Target, 50S ribosomal protein L11 methyltransferase (Terrabacteria group), possibly a single domain: MTRYYALVLVPEDVPEDEACDAAFDLLSPFILTDSGQPEDAKFDYLLDPEDISVIGEDEGDRNVWRAGDIADKLGQLQVEAIVTPDGRWHEVEPGQMWDDEAWVAKGGEILLRQPGCLALRHVLHT

Starting antibody Fv: VH: QVQLQESGPGLVKPSQTLSLTCSFSGFSGSPRRLIIGWIRQPSGKGLEWLAHIIGDDIIWYNPSLKSRLTISKDTSKNQVSLKITSVTAADTAVYFCARLNTAKLALDSWGQGTLVTVSS VL: DIQMTQSTSSLSASVGDRVTITCRASQSIDGDLNWYQQKPGKAVKLLIYWASSLQSGVPSRFSGSGSGTDYTLTISSLQQEDFATYFCQQTSRGKMTFGQGTKLEIK

Here is the predicted structure of the unmutated complex.
């Protein structure tokens, strides 16, 4: 699979119109690039949907929440990684998928520690 | 829509450095996340990707040419530059800049290209 | 790194024909394959992204398909304006690779 979902928790005090740039800044240390640290790399490109708003008109296209609002729903979001405001990368263990009970429990706890943060779901390419 | 315009020297002597500039406009959103790359095409031949850049310092190079390439971005001027050192006749080509659309992971906007000839 | 091969360098066909252009990856890829059209004197044009998604403004006679290592571009009814060179391209590990191109000549 060359694509996976990651959820980026942006600090609560970042304005909503700056959230995508803040999420990019949190993700950028993990980009596989000639100028970066190869051992830290997790993906090569952040894929943004051209026609899908982060906050869209259709509730089914939603990719932005408050972290506390989705902590009990993480297993429905297909998320395999979470980046926290301190820049730490949390991910499924080898052999786990986004719906693994241990991962969903761990991810839910991470979200509940930061309930007021904006949580932005991104598609990452490998 | 994103518009791209290449500017180059036209003629360069062997062993010199080839310098190219891509001016971009018509983008929406943050210029920090805009991805601009360089592709070249020798006469009668295929397309060869050279490099691309996000922001000021997130960079990829074609591995076969990496030692001779430098890409940089000046966001205040909306420009991306490429330098190729120690040129030979093999560097004679049309040079294109293009925008990588990350929603598609595809080069969806291309400049018209600029011919660079390496000749004594 | 992944190499892209277009085994046919030149192809001749008549207006109205169904034309298929093939592209093979050296390793299995997950449908991250694009098709471009290049006409003399014109900018390169994106036709297909993600193997099968049609770029806005591209006529519906163009379609893409494939999975794993084998990908195709199909023109269902060839038109005079489709004389061009067609390139496949993929992105892996931050780097881009093009096929060598297939020149489509109209009889």

The site combined a hydrophobic patch (F24, I31, Y45, L47) with acidic residues including D21, D25, D34, D48 and E50. Target residues appear without a prefix, while H: and L: mark the antibody's heavy and light chains, each numbered sequentially.

In the starting design, CDR-H1 arginines paired with D21, D25 and D48. CDR-H2 covered F24 and I31 and hydrogen-bonded along L32 to S35. Both antibody chains surrounded Y45, and CDR-L1 reached T2, R3 and H125. All structures and binding effects described here were computed and would need to be confirmed by experiment.

## Variant 1: H:I54L

H:I54L, in CDR-H2, improved predicted binding and was carried forward. Leucine lay against F24 as isoleucine had, while polar contacts to D21, D48 and Y45 were lost elsewhere. Its different branching may have suited the ring, but the contacts did not explain the gain.

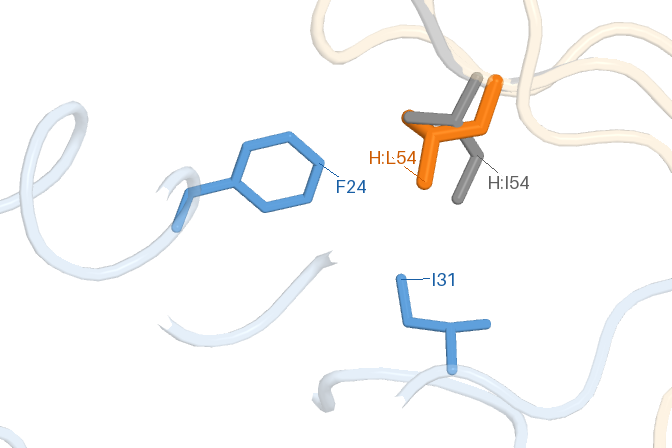
H:I54L beside F24 and I31, with the old side chain in gray, the new one in orange and target residues in blue. In every panel, a dashed line is a polar contact in that particular model; the description keeps to bonds found in a majority of the models.

## Variant 2: H:R33Q, L:D30L

Pairing H:R33Q in CDR-H1 with L:D30L in CDR-L1 made the modelled interaction much weaker than in the best design so far. Glutamine stayed against F24 but replaced the salt bridge to D21 with a hydrogen bond. Leucine largely lost contact with T2, and neighbouring L:D32 stopped bonding to it. Either mutation could have been responsible.

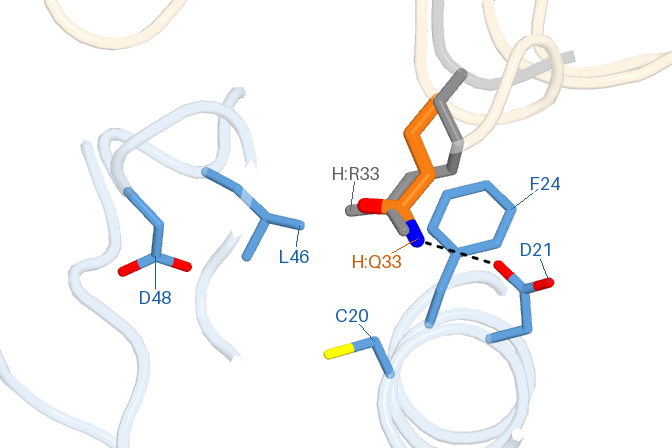
H:R33Q with C20, D21, F24, L46 and D48.

## Variant 3: L:D32F

Predicted binding was reduced by L:D32F in CDR-L1. Aspartate had hydrogen-bonded to T2 and H125, whereas phenylalanine rested against R3, L47 and H125. The added nonpolar contact apparently did not repay the lost bonds.

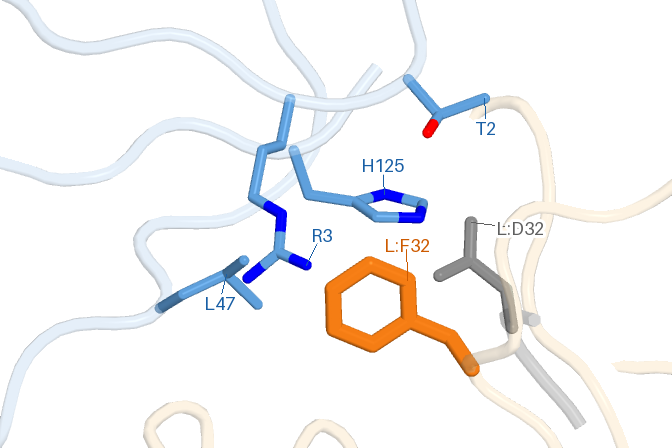
L:D32F among T2, R3, L47 and H125.

## Variant 4: H:A103D

H:A103D, in CDR-H3, left predicted binding essentially unchanged and was not kept. Alanine had only grazed D48, and aspartate sat just as loosely beside L47, D48 and P49. New contacts elsewhere, from H:T102 to the D48 backbone and L:W50 to R3, brought no evident benefit.

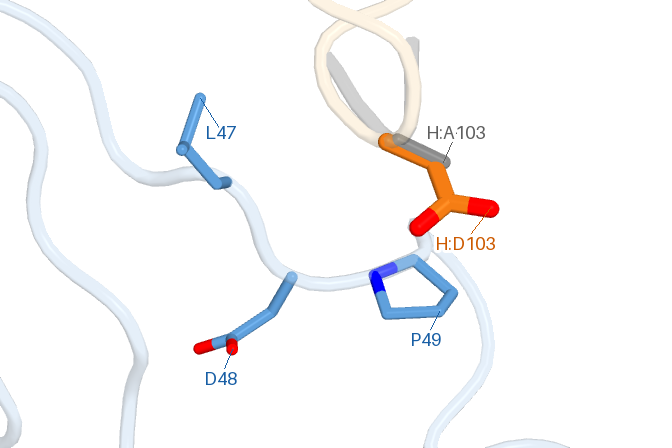
H:A103D near L47, D48 and P49.

## Variant 5: H:L105V

With H:L105V in CDR-H3, the modelled interaction became far weaker. Valine still met Y45, L47 and H125, but L:T91 left Y45 and light-chain contacts shifted from T2 to M1. Leucine's extra length may have been needed to fill this hydrophobic space and seat the neighbouring loops.

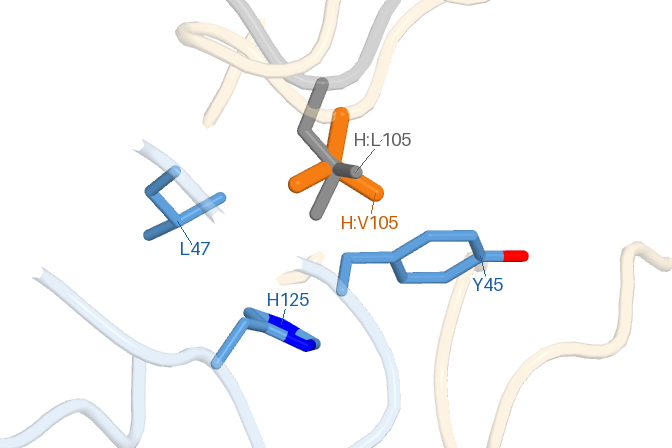
H:L105V with Y45, L47 and H125.

## Variant 6: L:G94A

The CDR-L3 mutation L:G94A reduced predicted binding. Glycine's backbone had bonded to D44 and Y45. Alanine kept the Y45 bond and pressed against that residue, but lost the D44 bond, while L:T91 and L:R93 came away from Y45 and L32. Although the heavy chain gained polar contacts, even a methyl group seemed to unsettle this loop.

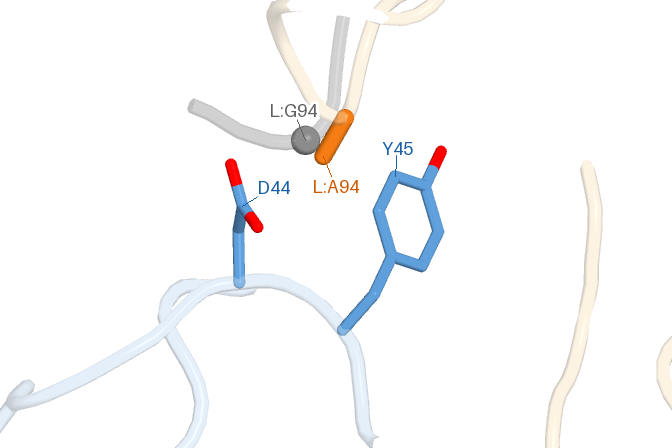
L:G94A beside D44 and Y45.

## Variant 7: L:W50M

Predicted binding stayed about the same with L:W50M in CDR-L2, and tryptophan was retained. Both side chains only brushed R3, suggesting that this position contributed little.

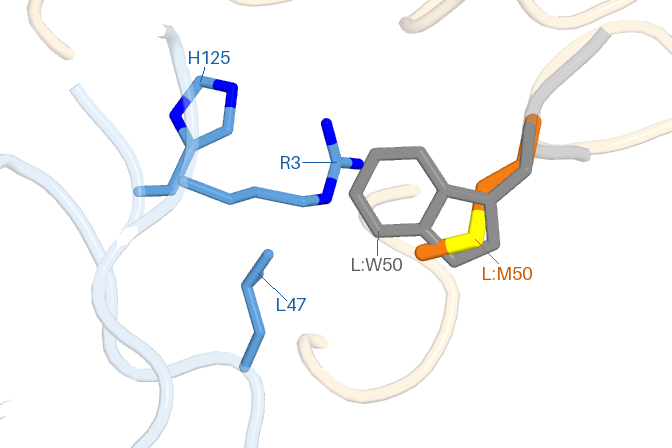
L:W50M with R3, L47 and H125.

## Variant 8: H:L54Y, L:D32F

Together, H:L54Y and L:D32F sharply reduced predicted binding. Tyrosine kept the F24 contact and reached L46, while phenylalanine lay against H125 without the former hydrogen bonds to it and T2. The loss exceeded that from L:D32F alone, suggesting that tyrosine added a cost in this combination.

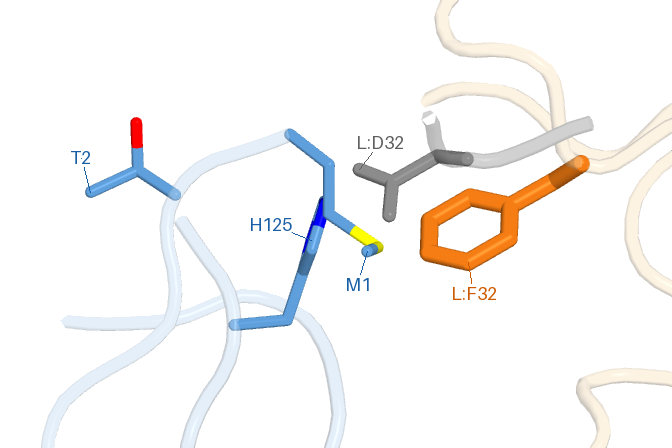
L:D32F near M1, T2 and H125.

## Variant 9: H:I35M, H:I58E, H:T102V, L:D30G

The modelled interaction got much weaker with H:I35M, H:I58E and H:T102V, one in each heavy-chain CDR, plus L:D30G. Methionine preserved the Y45 contact, valine settled against L47, and glycine nearly let go of T2. Glutamate stayed on F24 and bonded to S28, but gave up I31 and T33. A charge against the hydrophobic patch was a plausible cost, though it was not tested alone.

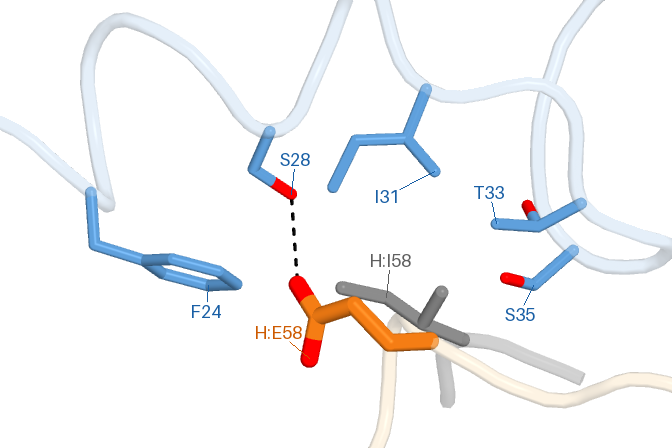
H:I58E with F24, S28, I31, T33 and S35.

## Variant 10: H:L105F, L:T91R, L:R93W, L:G94K

Combining H:L105F with the CDR-L3 mutations L:T91R, L:R93W and L:G94K greatly reduced predicted binding. The original residues had enclosed Y45 and contacted L32, D44, L47 and H125. The variant could not be placed reliably on the target, so its contacts were unknown, and crowding by the larger side chains was only a possible explanation.

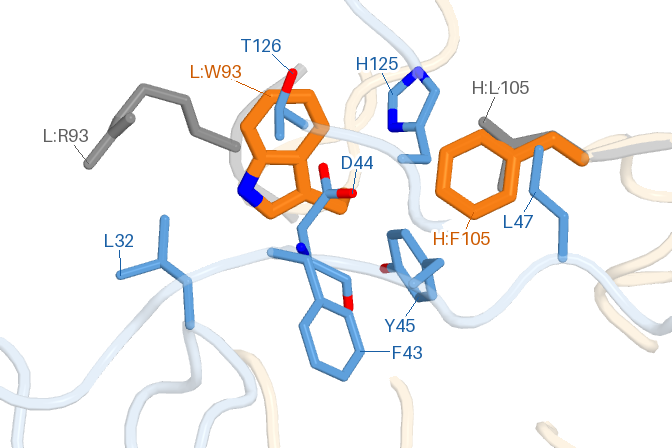
L:R93W and H:L105F laid onto the earlier design's pose, near L32, D44, Y45, L47 and H125.

## Variant 11: H:I59K, H:W60N, H:A103D, L:T91I

H:I59K and H:W60N in CDR-H2, with H:A103D and L:T91I, strengthened the modelled interaction, and all were carried forward. Lysine kept the backbone bonds to T33 and D34, though not S35. Asparagine gave up tryptophan's contacts with I31, T33 and Y45, but kept the bond to the L32 backbone and added one to the D34 backbone. H:D103 met P49, and L:I91 offered Y45 a more hydrophobic partner than threonine.

A small amide is well suited to bonding with an exposed loop backbone, but no single mutation could be credited. H:A103D alone had been neutral.

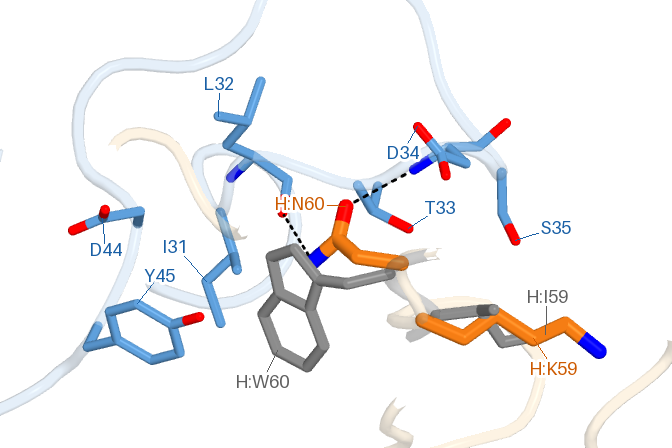
H:W60N and H:I59K with I31 to S35, D44 and Y45.

## Variant 12: L:I29V

L:I29V, in CDR-L1, made no appreciable difference to predicted binding and was dropped. Neither residue held a steady contact with the target. The H:R33 salt bridge to D21 disappeared without evident cost.

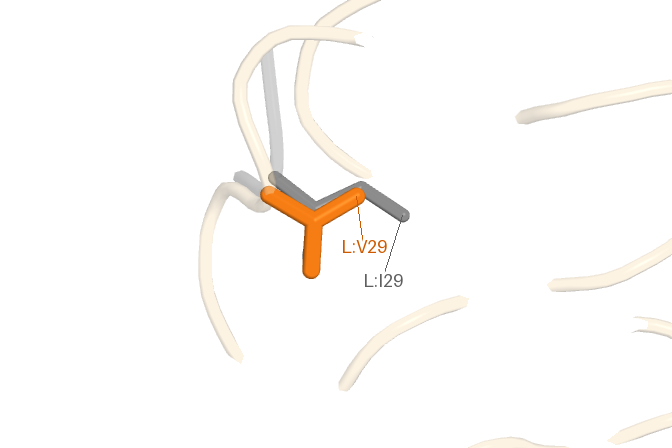
L:I29V, with no target residue close enough to be drawn.

## Variant 13: H:G29R

After H:G29R in CDR-H1, predicted binding was about unchanged, so glycine stayed. Glycine had skimmed E50 and D51, while arginine bonded to the backbone of D48 and P49. The cost of ordering and desolvating a long side chain may have offset those bonds.

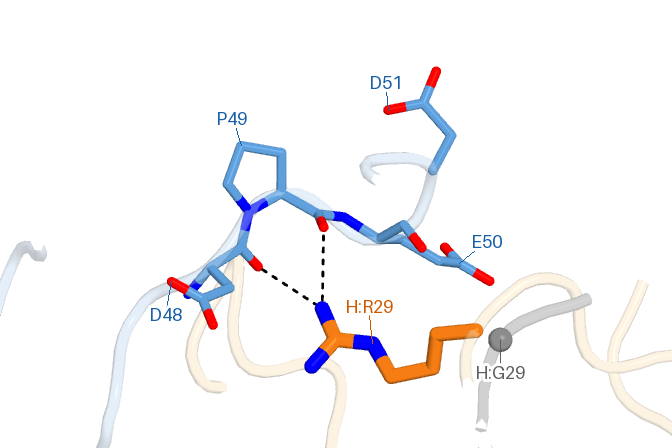
H:G29R beside D48, P49, E50 and D51.

## Variant 14: H:L54Y, L:M96L

H:L54Y with L:M96L in CDR-L3 improved predicted binding and became the best design so far. Where leucine had met only F24, tyrosine also reached I31 and Y45 and hydrogen-bonded to the L46 backbone. L:L96 made just a glancing contact with Y45. Nearby, H:R32 settled against D21 and F24, and H:S30 bonded to D21 as H:R33 released it.

A ring tipped with a hydroxyl could suit a hydrophobic patch edged by backbone. Given variant 8, however, any benefit probably depended on its surroundings, perhaps on room left by H:W60N. The share due to L:M96L was not isolated.

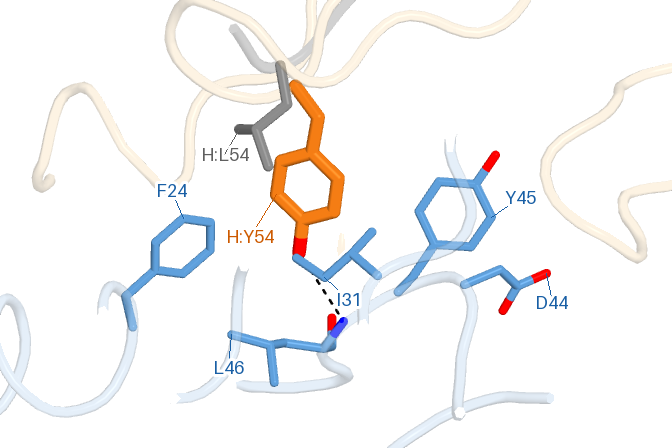
H:L54Y among F24, I31, D44, Y45 and L46.

## Variant 15: H:G29R, H:D103A, H:D108A, L:D32Y

The set H:G29R, H:D103A, H:D108A and L:D32Y weakened the modelled interaction. Arginine formed a salt bridge with D51, H:A103 loosened contact with D48 and P49, and H:108 in CDR-H3 had no steady contact before or after. Tyrosine bonded to R3 and lay against R3, L47 and H125, but lost the H125 hydrogen bond. That echoed L:D32F, although the other mutations may have contributed.

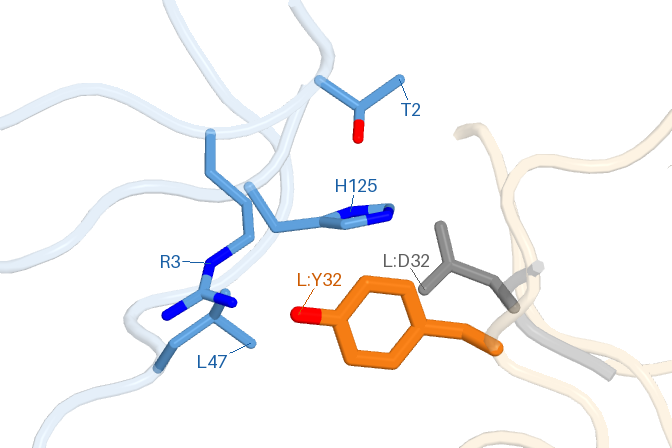
L:D32Y with T2, R3, L47 and H125.

## Variant 16: H:R32Y

Predicted binding fell with H:R32Y in CDR-H1. Arginine had formed salt bridges with D21 and D25 while lying against F24. Tyrosine kept the F24 contact and hydrogen-bonded to D25, but lost D21. This acidic helix face appeared to prefer a positive charge.

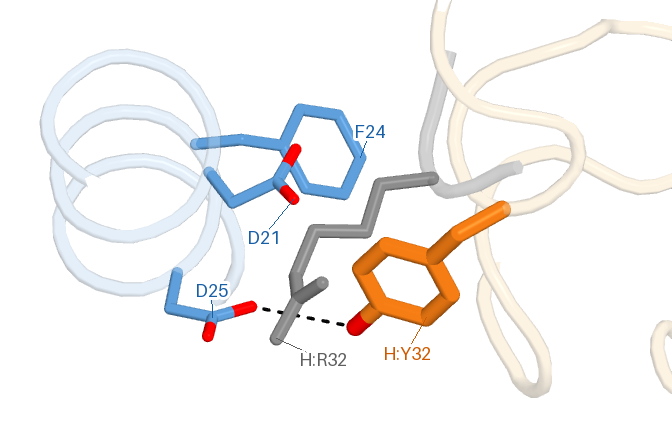
H:R32Y beside D21, F24 and D25.

## Variant 17: H:F27K, H:I58Y, H:Y61Q, L:G94K

A much weaker modelled interaction followed H:F27K in CDR-H1, H:I58Y and H:Y61Q in CDR-H2, and L:G94K. H:K27 lost the E50 contact, and H:Y58 traded F24 and I31 for S28 and T33. H:Q61 added a hydrogen bond to D34, and L:K94 formed a salt bridge with it but lost the backbone bond to D44. H:K59 and H:N60 also lost bonds to T33 and L32. The new polar contacts apparently could not offset this wider disruption.

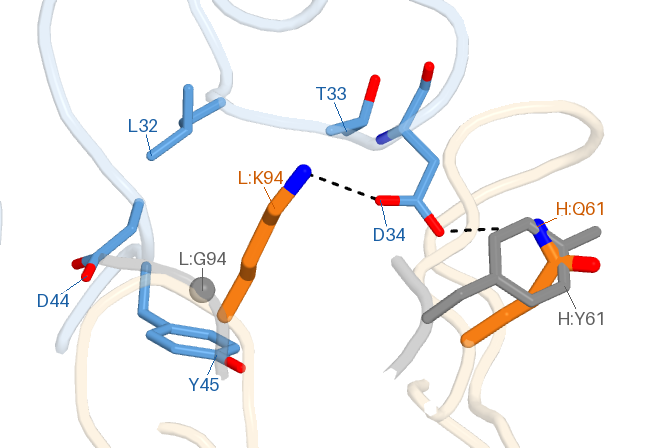
L:G94K and H:Y61Q with L32, T33, D34, D44 and Y45.

## The final design

The best design overall was variant 14: VH: QVQLQESGPGLVKPSQTLSLTCSFSGFSGSPRRLIIGWIRQPSGKGLEWLAHIYGDDIKNYNPSLKSRLTISKDTSKNQVSLKITSVTAADTAVYFCARLNTDKLALDSWGQGTLVTVSS VL: DIQMTQSTSSLSASVGDRVTITCRASQSIDGDLNWYQQKPGKAVKLLIYWASSLQSGVPSRFSGSGSGTDYTLTISSLQQEDFATYFCQQISRGKLTFGQGTKLEIK

It carried H:I54Y, H:I59K, H:W60N, H:A103D, L:T91I and L:M96L. Predicted binding was greatly improved over the start, and the interface was modelled with confidence.

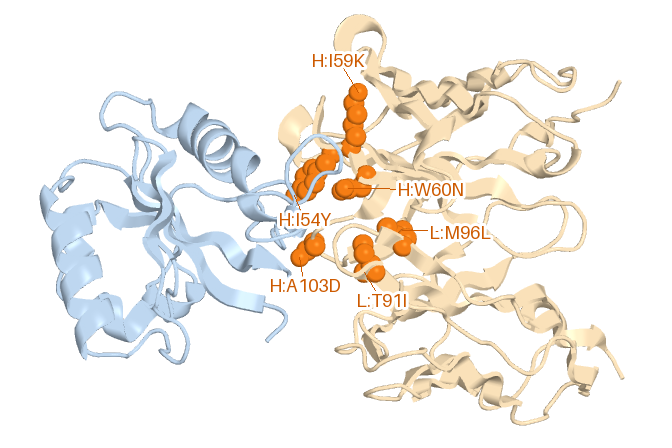
The final complex, with the target in pale blue, the binder in pale orange and side chains that differ from the start as orange spheres.

## What the predictions favored

The predictions favored closely fitted hydrophobic cover over F24, I31, Y45 and L47. Leucine at H:105 had the clearest support, and the best design added isoleucines at H:35, H:58 and L:91 and leucine at H:100. Tyrosine at H:54 was favored only in a later combination that included H:N60 and L:L96.

Around that core, they favored arginine at H:32 for D21 and D25, aspartate at L:32 for bonding to H125, and glycine at L:94 for backbone bonds to D44 and Y45. The best design also kept H:R33 against F24 and D48, and hydrogen bonds from H:59 to H:61 along L32 to D34.

The changes to avoid, on these predictions, were shortening H:L105, removing the charge at H:32, placing an aromatic ring at L:32 and adding a side chain at L:94. Glutamate or tyrosine at H:58 and extra bulk across CDR-L3 also looked unfavorable, though that evidence came only from combined mutations.